# Tuning a nanobody against a bacterial Roadblock/LAMTOR2 domain

The target is a bacterial protein containing a Roadblock/LAMTOR2 domain. The site spans helices, strands and their connecting loops, and the binder is a 123-residue nanobody.

Target sequence: MTDTPIIMREQQYEQINAVLQKLRADSQARVVFLVDKNGQPIAIQGEIGGLDTTGLASLAAGNVAATGGMARLIGEKEFPTLSHEGERESIYISVLGRTLLVVVFDERSSLGLVKLRVRQASQELAVIFDEIARTSGERRAEDLSAFAEITDEDIDSLFR

Starting nanobody: QVQLQESGGGLVQAGDSLRLSCAASGRTFSIGAMGWFRQAPGKEREFVAASGINTLYADSVKGRFTISRNNAKNTVYLQMNSLKPEDTAVYYCVATSWYGADVLRFASGAQYWGQGTQVTVSS

The two are predicted to dock like this:
């Protein structure tokens, strides 16, 4: 059972993209992306054309879900970060509320730099996510209020 | 598990307009963004336009083409005005689960492809 649906405006999407673009540049990452915990991909910046980004987003969400059991066995609610080190490329995943911030990087960067820049980006994203949650709640309340105020005459006028 | 069906292609004169449509069926709740690619004879597929949370156009079509979407019908449209012979191509409808249209600038970002519809612009 999921919590309240996220309703994102284009302006908020562009704010997220700006943070991701800055994160990618500051961390020297190949690609950075945001995906929700159900695997729904949200936003991406970087070397998009050379990577199966949709598959990676889905696997990242599955990875976090699969390791959640391990976290609980040692007394953690969840792992707030995951790191996977390959020979040429590495992946850093940070859990940010209902979303995952994923950074793919190679020898042009380092885990230390990526961790630092992800921490900074997470603070910026948290502000944007709080605004999204606030405006989503307000819009739903306003929508319900509008329905409650709609009369039969108002409904008829919509079909003229 | 998403099928895309294009329609509206045909033969027109330079300067004419055409409107392409693409209807999605199947598991359409997973679609975030939809768009169009095209492929001229002997050339690689190229991005034309995409619509998700944001809207993007290839530079070659900005100001002439307009993408629009009817989410209730899971249908995307491409209004093509001021057509030129170089717009001659097979136009492919594309879709992805990403909310943003940015991944559809690249063929690798398209999870679903239609069969294509031919647009021919004679001089």
């Amino acid at each position: 059972m999921t919590d309240t649906p996220i309703i994102m405006r284009e302006q908020q999407y562009e704010q997220i993209n700006a943070v991701l673009q800055k994160l990618r540049a500051d961390s020297q990452a190949r690609v950075v992306f945001l995906v929700d915990k159900n695997g729904q991909p949200i936003a991406i910046q970087g070397e998009i054309g050379g990577l199966d980004t949709t598959g990676l987003a889905s696997l990242a969400a599955g990875n976090v879900a699969a390791t959640g059991g391990m976290a609980r066995l040692i007394g953690e609610k969840e792992f707030p970060t995951l790191s996977h080190e390959g020979e040429r490329e590495s992946i850093y995943i940070s859990v940010l509320g209902r979303t995952l911030l994923v950074v793919v990087f190679d020898e042009r960067s380092s885990l230390g730099l990526v961790k630092l820049r992800v921490r900074q980006a997470s603070q910026e994203l948290a502000v944007i996510f709080d605004e999204i949650a606030r405006t989503s709640g307000e819009r739903r309340a306003e929508d319900l209020s509008a329905f409650a105020e709609i009369t039969d005459e108002d409904i008829d006028s919509l079909f003229r | 598990q998403v099928q895309l069906q294009e329609s509206g292609g045909g033969l027109v004169q330079a300067g004419d307009s055409l409107r392409l449509s693409c209807a999605a069926s199947g598991r359409t709740f997973s679609i975030g963004a939809m768009g169009w690619f095209r492929q001229a004879p002997g050339k690689e597929r190229e991005f034309v336009a995409a619509s998700g949370i944001n809207t993007l156009y290839a530079d070659s079509v900005k100001g002439r083409f307009t993408i629009s979407r009817n989410n209730a019908k899971n249908t995307v449209y491409l209004q093509m005005n001021s057509l030129k012979p170089e717009d001659t191509a097979v136009y492919y409808c594309v879709a992805t689960s990403w909310y943003g249209a940015d991944v559809l600038r690249f063929a690798s970002g398209a999870q679903y492809w239609g069969q294509g519809t031919q647009v021919t612009v004679s001089s």

Numbering runs sequentially along each chain, without an antibody scheme. The nanobody's CDR2 meets target M8, E10 and Y13, while CDR3 lies along target Q40 to I44 and reaches target I48, T53 and T54.

Every structure and outcome here is computed, with no laboratory measurement behind it. Each variant mutates the incumbent, the best nanobody so far, and is compared with it.

## Variant 1: N54Y, G100N, Q111H

Binder N54 rests against target E10 and Y13, G100 forms a backbone hydrogen bond with target I42, and Q111 touches target T54. Together, the mutations are expected to hurt badly. The model finds no reliable binding position. One possibility is that a side chain at 100 crowds the close approach of the two backbones.

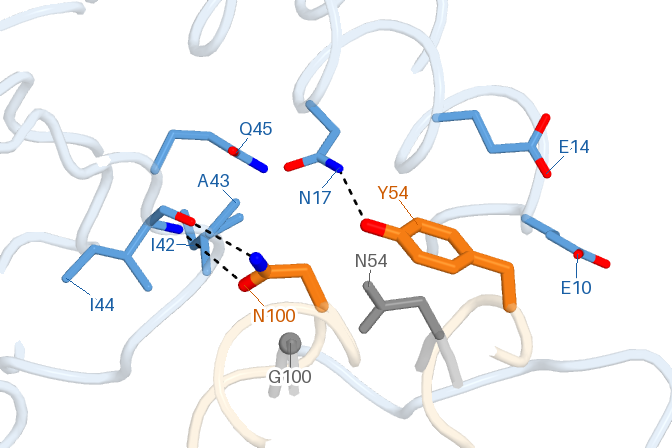
G100N and N54Y near target E10, E14 and I42, with old side chains gray, new ones orange and target residues blue. In every panel, a dashed line is a polar contact in that particular model; only those that persist from model to model count as bonds in the text.

## Variant 2: N54D, S97Y, Y99W

Binder N54 lies by target E10, S97 hydrogen-bonds through its backbone to target Q40, and Y99 pairs backbones with target P41. This set is expected to hurt severely. No convincing complex emerges. Aspartate may repel the target's glutamate, or the larger rings may not fit along the strand.

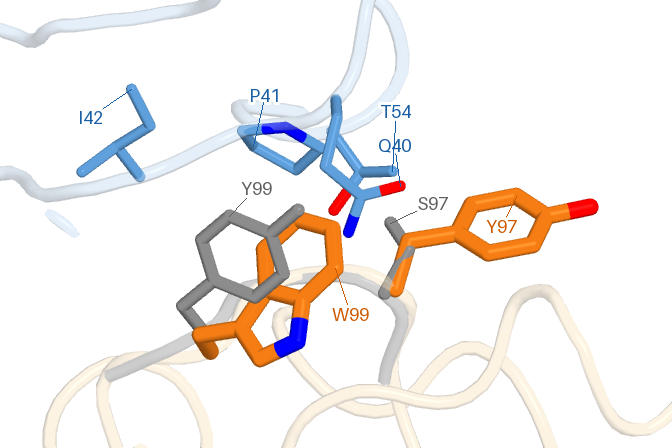
S97Y and Y99W with target Q40, P41, I42 and T54.

## Variant 3: S30G, T55L, G109K

Binder S30 grazes target Q40, T55 grazes target E10, and G109 has no lasting contact. The variant is expected to hurt greatly. Its placement becomes uncertain, which such faint original contacts do not explain.

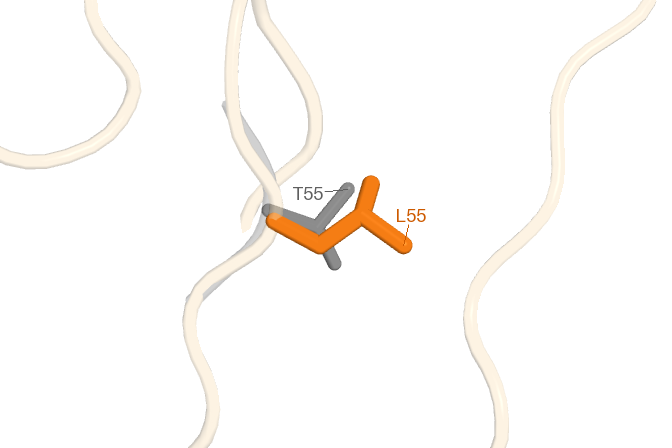
T55L, with no target residue near enough to draw.

## Variant 4: T28D, W98F, Y99L

Binder T28 makes no steady contact. W98 sits among target F33, P41 to I44, T53 and T54, hydrogen-bonding to the last, while Y99 lies against target Q40 and I42. The combination is expected to help, and it becomes the incumbent.

F98 keeps most of the packing but gives up target F33 and the hydrogen bond. L99 preserves the tyrosine's contacts, including the backbone bond, and D28 stays clear of the target. Binder D102 gains a hydrogen bond to target N17, and V103 reaches target I44 and T53, although F106 leaves target G49. Smaller hydrophobic side chains may let CDR3 settle better, but no single mutation can take the credit.

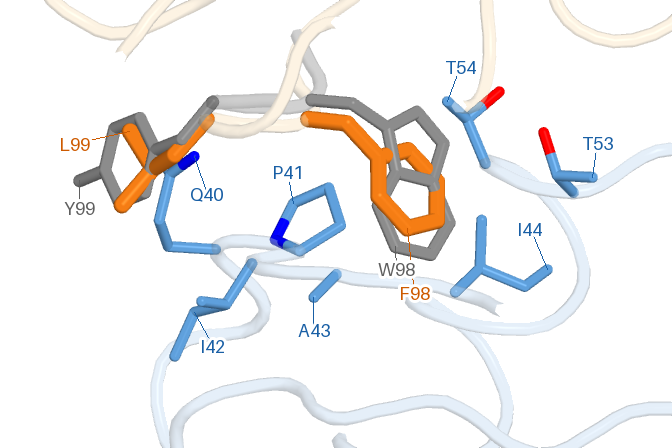
W98F and Y99L with target Q40 to I44, T53 and T54.

## Variant 5: I53V, T55G, V103M

In the new incumbent, binder I53 contacts target M8, E10 and Y13, T55 skims target E10, and V103 leans on target I44 and T53. These mutations are expected to hurt sharply. The nanobody has no dependable placement, perhaps because two snug hydrophobic contacts change shape at once.

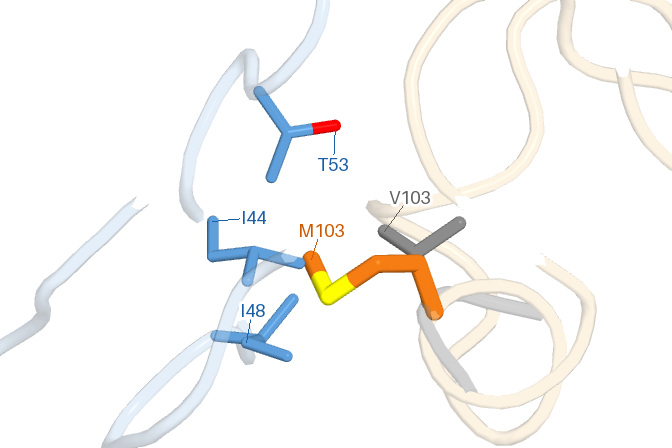
V103M with target I44, I48 and T53.

## Variant 6: I31G, I53R, F106Y

Binder I31 brushes target Q40, I53 covers target M8, E10 and Y13, and F106 rests on target I48. The variant is expected to hurt.

The nanobody shifts. G31 hydrogen-bonds through its backbone to target Q40, R53 touches target M8 and Y13 and bonds to the M8 backbone, and Y106 stays on target I48. Binder F98, however, loses target I42. The new hydrogen bonds apparently do not make up for the altered fit.

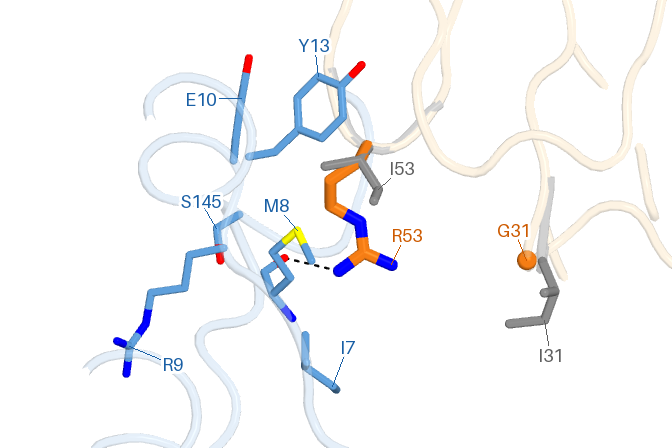
I53R and I31G with target M8, R9, E10 and Y13.

## Variant 7: I31M, I53L, F98M

Binder I31 is barely in reach of target Q40, I53 sits against target M8, E10 and Y13, and F98 fills the space between target P41 to I44 and T53 and T54. A large loss is predicted: the set is expected to hurt. No credible arrangement remains. All the new residues are hydrophobic, so shape probably matters too, and flexible methionine may be a poor substitute for a flat ring.

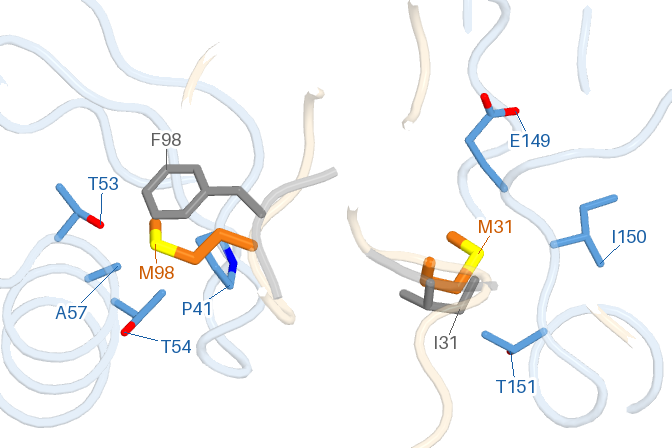
F98M and I31M with target P41, T53, T54 and A57.

## Variant 8: I53F, D102S, Q111E

Binder I53 contacts the target's M8 and Y13 patch, D102 hydrogen-bonds to target Y13 and N17, and Q111 touches target T54. The mutations are expected to hurt heavily. The model cannot place the nanobody with confidence. Serine may be too short to replace the aspartate's bonds, and phenylalanine may overfill position 53.

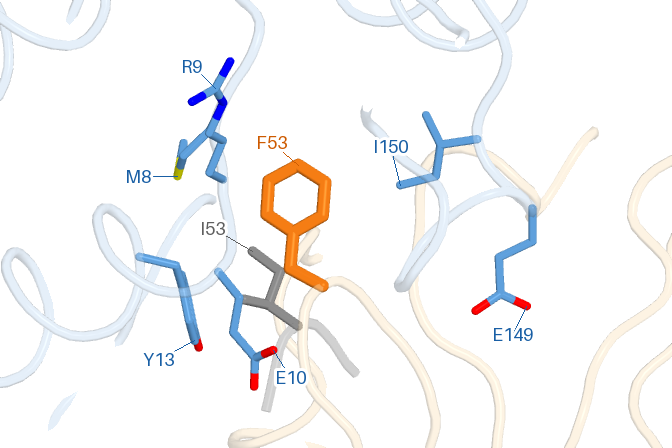
I53F with target M8, R9, E10 and Y13.

## Variant 9: T96S, F98W, L99Y

Binder T96 grazes target T54, while F98 and L99 line the target's Q40 to I44 stretch. This variant, which restores the starting residues at 98 and 99, is expected to hurt.

S96 makes no steady contact, and Y99 matches the leucine's contacts. W98 adds target F33 and A57 and hydrogen-bonds to target T53 and T54. Yet the nanobody moves, binder V103 loses target T53, and S108 loses a bond to the target I48 backbone. Richer contacts at one position can evidently come with losses elsewhere.

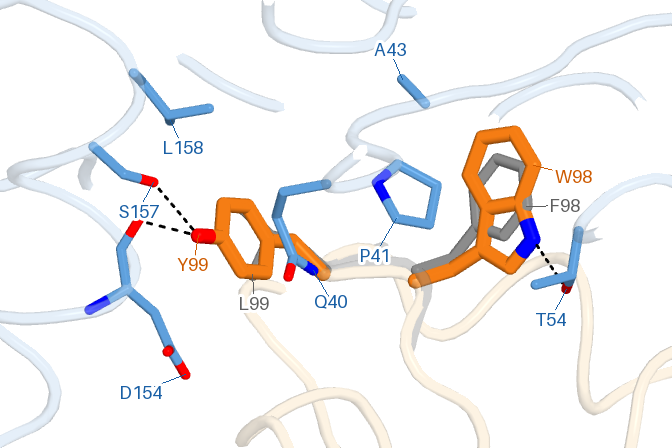
F98W and L99Y with target Q40, P41, A43 and T54.

## Variant 10: I31V, I53L, G100M

Binder I31 lightly touches target Q40, I53 meets target M8, E10 and Y13, and G100 pairs with the target I42 backbone. The variant is expected to hurt substantially. No trustworthy complex forms. As in variant 1, position 100 may lack room for a side chain, though the other mutations could contribute.

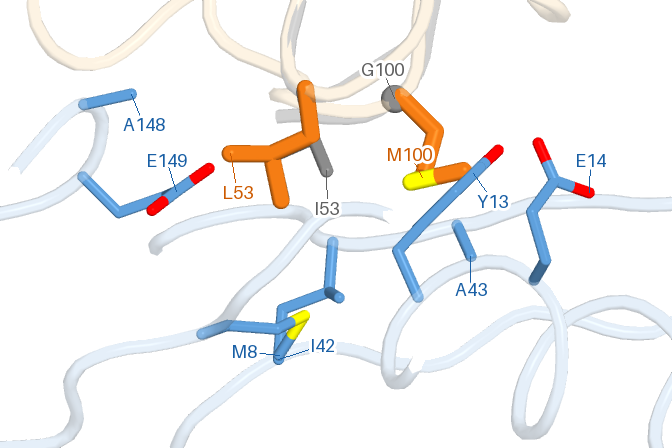
I53L and G100M with target M8, Y13, I42 and A43.

## Variant 11: S30F, N54Y, L99Y

Binder S30 has no steady partner, N54 touches target E10 and Y13 and hydrogen-bonds to target E14, and L99 lies on target Q40 and I42. Introducing these rings is expected to hurt badly. The binding position is left unresolved. Since Y99 allows a defined complex in other designs, suspicion falls more on S30F or N54Y.

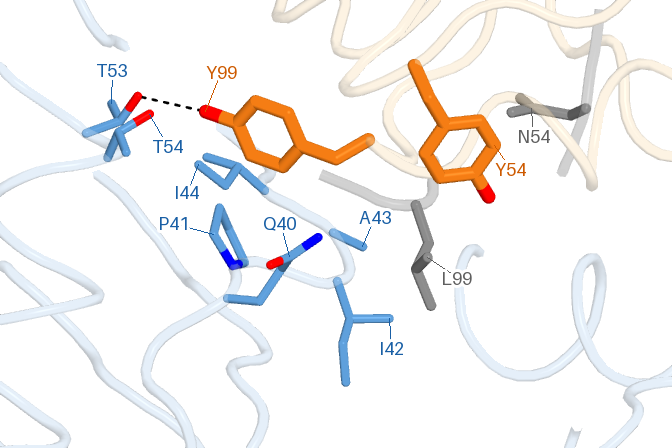
L99Y and N54Y with target Q40 to I44, T53 and T54.

## Variant 12: I53N, G100Y, S108T

Binder I53 sits by target M8 and Y13, G100 bonds to target I42, and S108 hydrogen-bonds to the backbones of target I48 and G50. The set is expected to hurt severely. The model settles on no clear complex. Lost hydrophobic packing at 53 and crowding at 100 are both plausible causes.

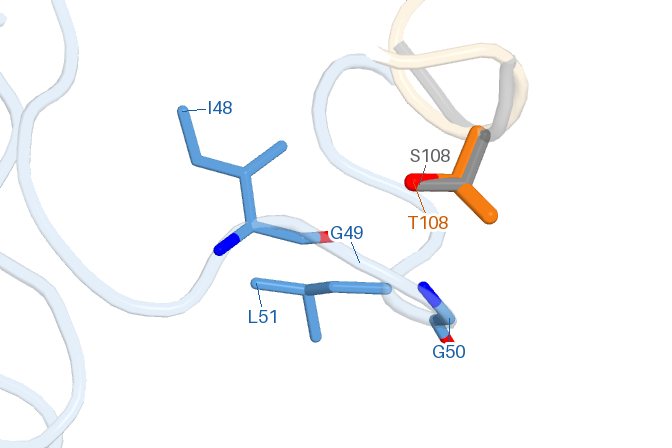
S108T with target I48, G49, G50 and L51.

## Variant 13: S97P, F106S, G109M

Binder S97 touches target P41 and bonds through its backbone to target Q40, F106 rests on target I48, and G109 just reaches target T53. These mutations are expected to help, and the variant takes over as incumbent.

P97 keeps the serine's contacts and adds target T54. S106 lets go of the target, and M109 now covers target I48. As the nanobody shifts, binder S30 gains a hydrogen bond to target Q40 and D102 packs against target Y13, while F98 loses target I42 and V103 loses target I44 and T53. Proline may stiffen CDR3, or removing the ring at 106 may let it sit more comfortably.

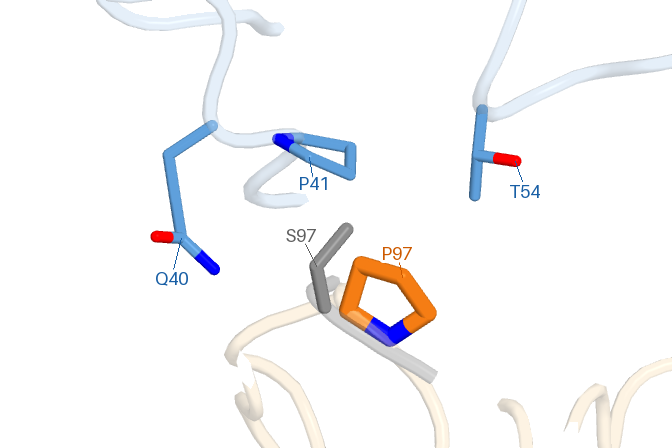
S97P with target Q40, P41 and T54.

## Variant 14: P97S, F98W, M109G

Binder P97 contacts target Q40, P41 and T54, F98 nestles among target F33, P41, A43, I44, T53 and T54, and M109 covers target I48. The variant is expected to make little difference, so the incumbent stays.

S97 loses target T54, and G109 only skims target I48. W98 adds target I42 and A57 and hydrogen-bonds to target T53, while binder V103 regains target I44. These gains may offset the losses. Alternatively, S106, which both designs share, may matter more than P97 or M109.

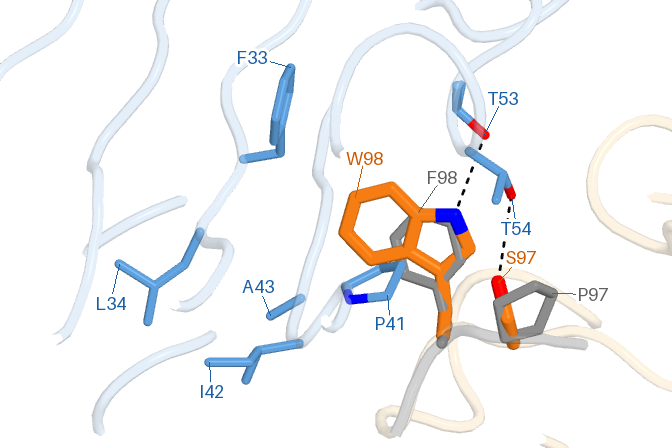
F98W and P97S with target F33, P41, I42, T53 and T54.

## Variant 15: F98L, L99N, M109L

Binder F98 occupies the pocket by target F33 and P41, L99 contacts target Q40 to I42, and M109 lies on target I48. The mutations are expected to hurt greatly.

The nanobody binds in a different arrangement. L98 moves to target Y13 and I16, N99 touches target A43 and bonds to the I44 backbone, and L109 reaches target Y13, S145 and F147. Losing the ring and its hydrophobic neighbour probably removes what holds CDR3 in register.

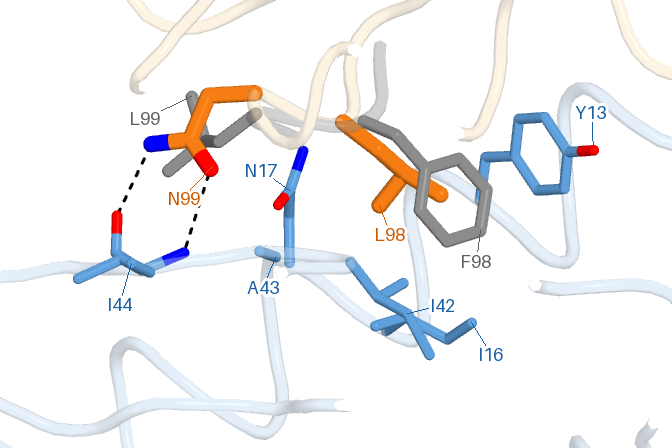
F98L and L99N with target Y13, I16, N17 and I42 to I44.

## Variant 16: I53A, P97E, F98L

Binder I53 touches target M8 and Y13, P97 sits against target P41 and T54, and F98 fills the adjoining pocket. This combination is expected to hurt sharply. No reliable placement survives, possibly because both the CDR2 and CDR3 hydrophobic contacts shrink while a charge arrives beside the pocket.

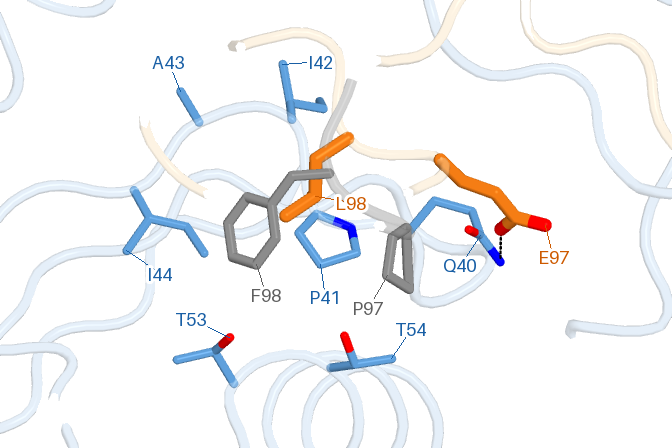
F98L and P97E with target Q40 to I44, T53 and T54.

## Variant 17: I31M, I53L, F98Y

Binder I31 grazes target Q40, I53 rests on target M8 and Y13, and F98 lies in the pocket by target F33. The variant is expected to hurt heavily. The complex again becomes uncertain. Tyrosine's hydroxyl may fit poorly, but I31M and I53L also appear in variant 7, so the ring cannot be singled out.

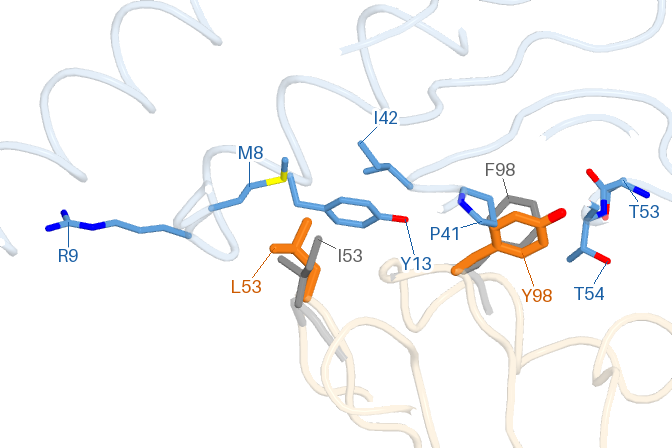
F98Y and I53L with target M8, Y13, P41, T53 and T54.

## The resulting nanobody

Variant 13 is the best overall, carrying T28D, S97P, W98F, Y99L, F106S and G109M. It is predicted to be far better than the start, with moderate confidence in the modelled interface.

Final sequence: QVQLQESGGGLVQAGDSLRLSCAASGRDFSIGAMGWFRQAPGKEREFVAASGINTLYADSVKGRFTISRNNAKNTVYLQMNSLKPEDTAVYYCVATPFLGADVLRSASMAQYWGQGTQVTVSS

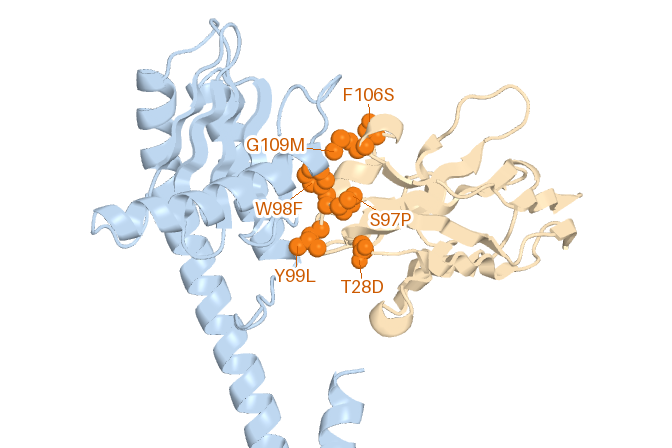
The final complex, with the target pale blue, the binder pale orange and side chains that differ from the start as orange spheres.

## What this target wants

The predictions favor a CDR3 that pairs its backbone with target P41 and I42 through binder positions 99 and 100. They favor glycine at 100, leucine at 99, and proline or serine at 97. Position 98 suits a hydrophobic ring among target F33, P41, A43, I44, T53 and T54. Phenylalanine is the choice here, with tryptophan comparable in one setting.

Around this core, the models favor binder I53 against target M8 and Y13, N54 beside target E10 and Y13, and D102 bonding to target Y13 and N17. Binder S30 and Q111 add hydrogen bonds to target Q40 and T54. Methionine at 109 can cover target I48, and position 106 needs no ring.

The predictions argue against a side chain at 100, a non-aromatic residue at 98, and replacing I53 or N54, even conservatively. Because every mutation came with others, these are patterns across variants, and none is an isolated effect.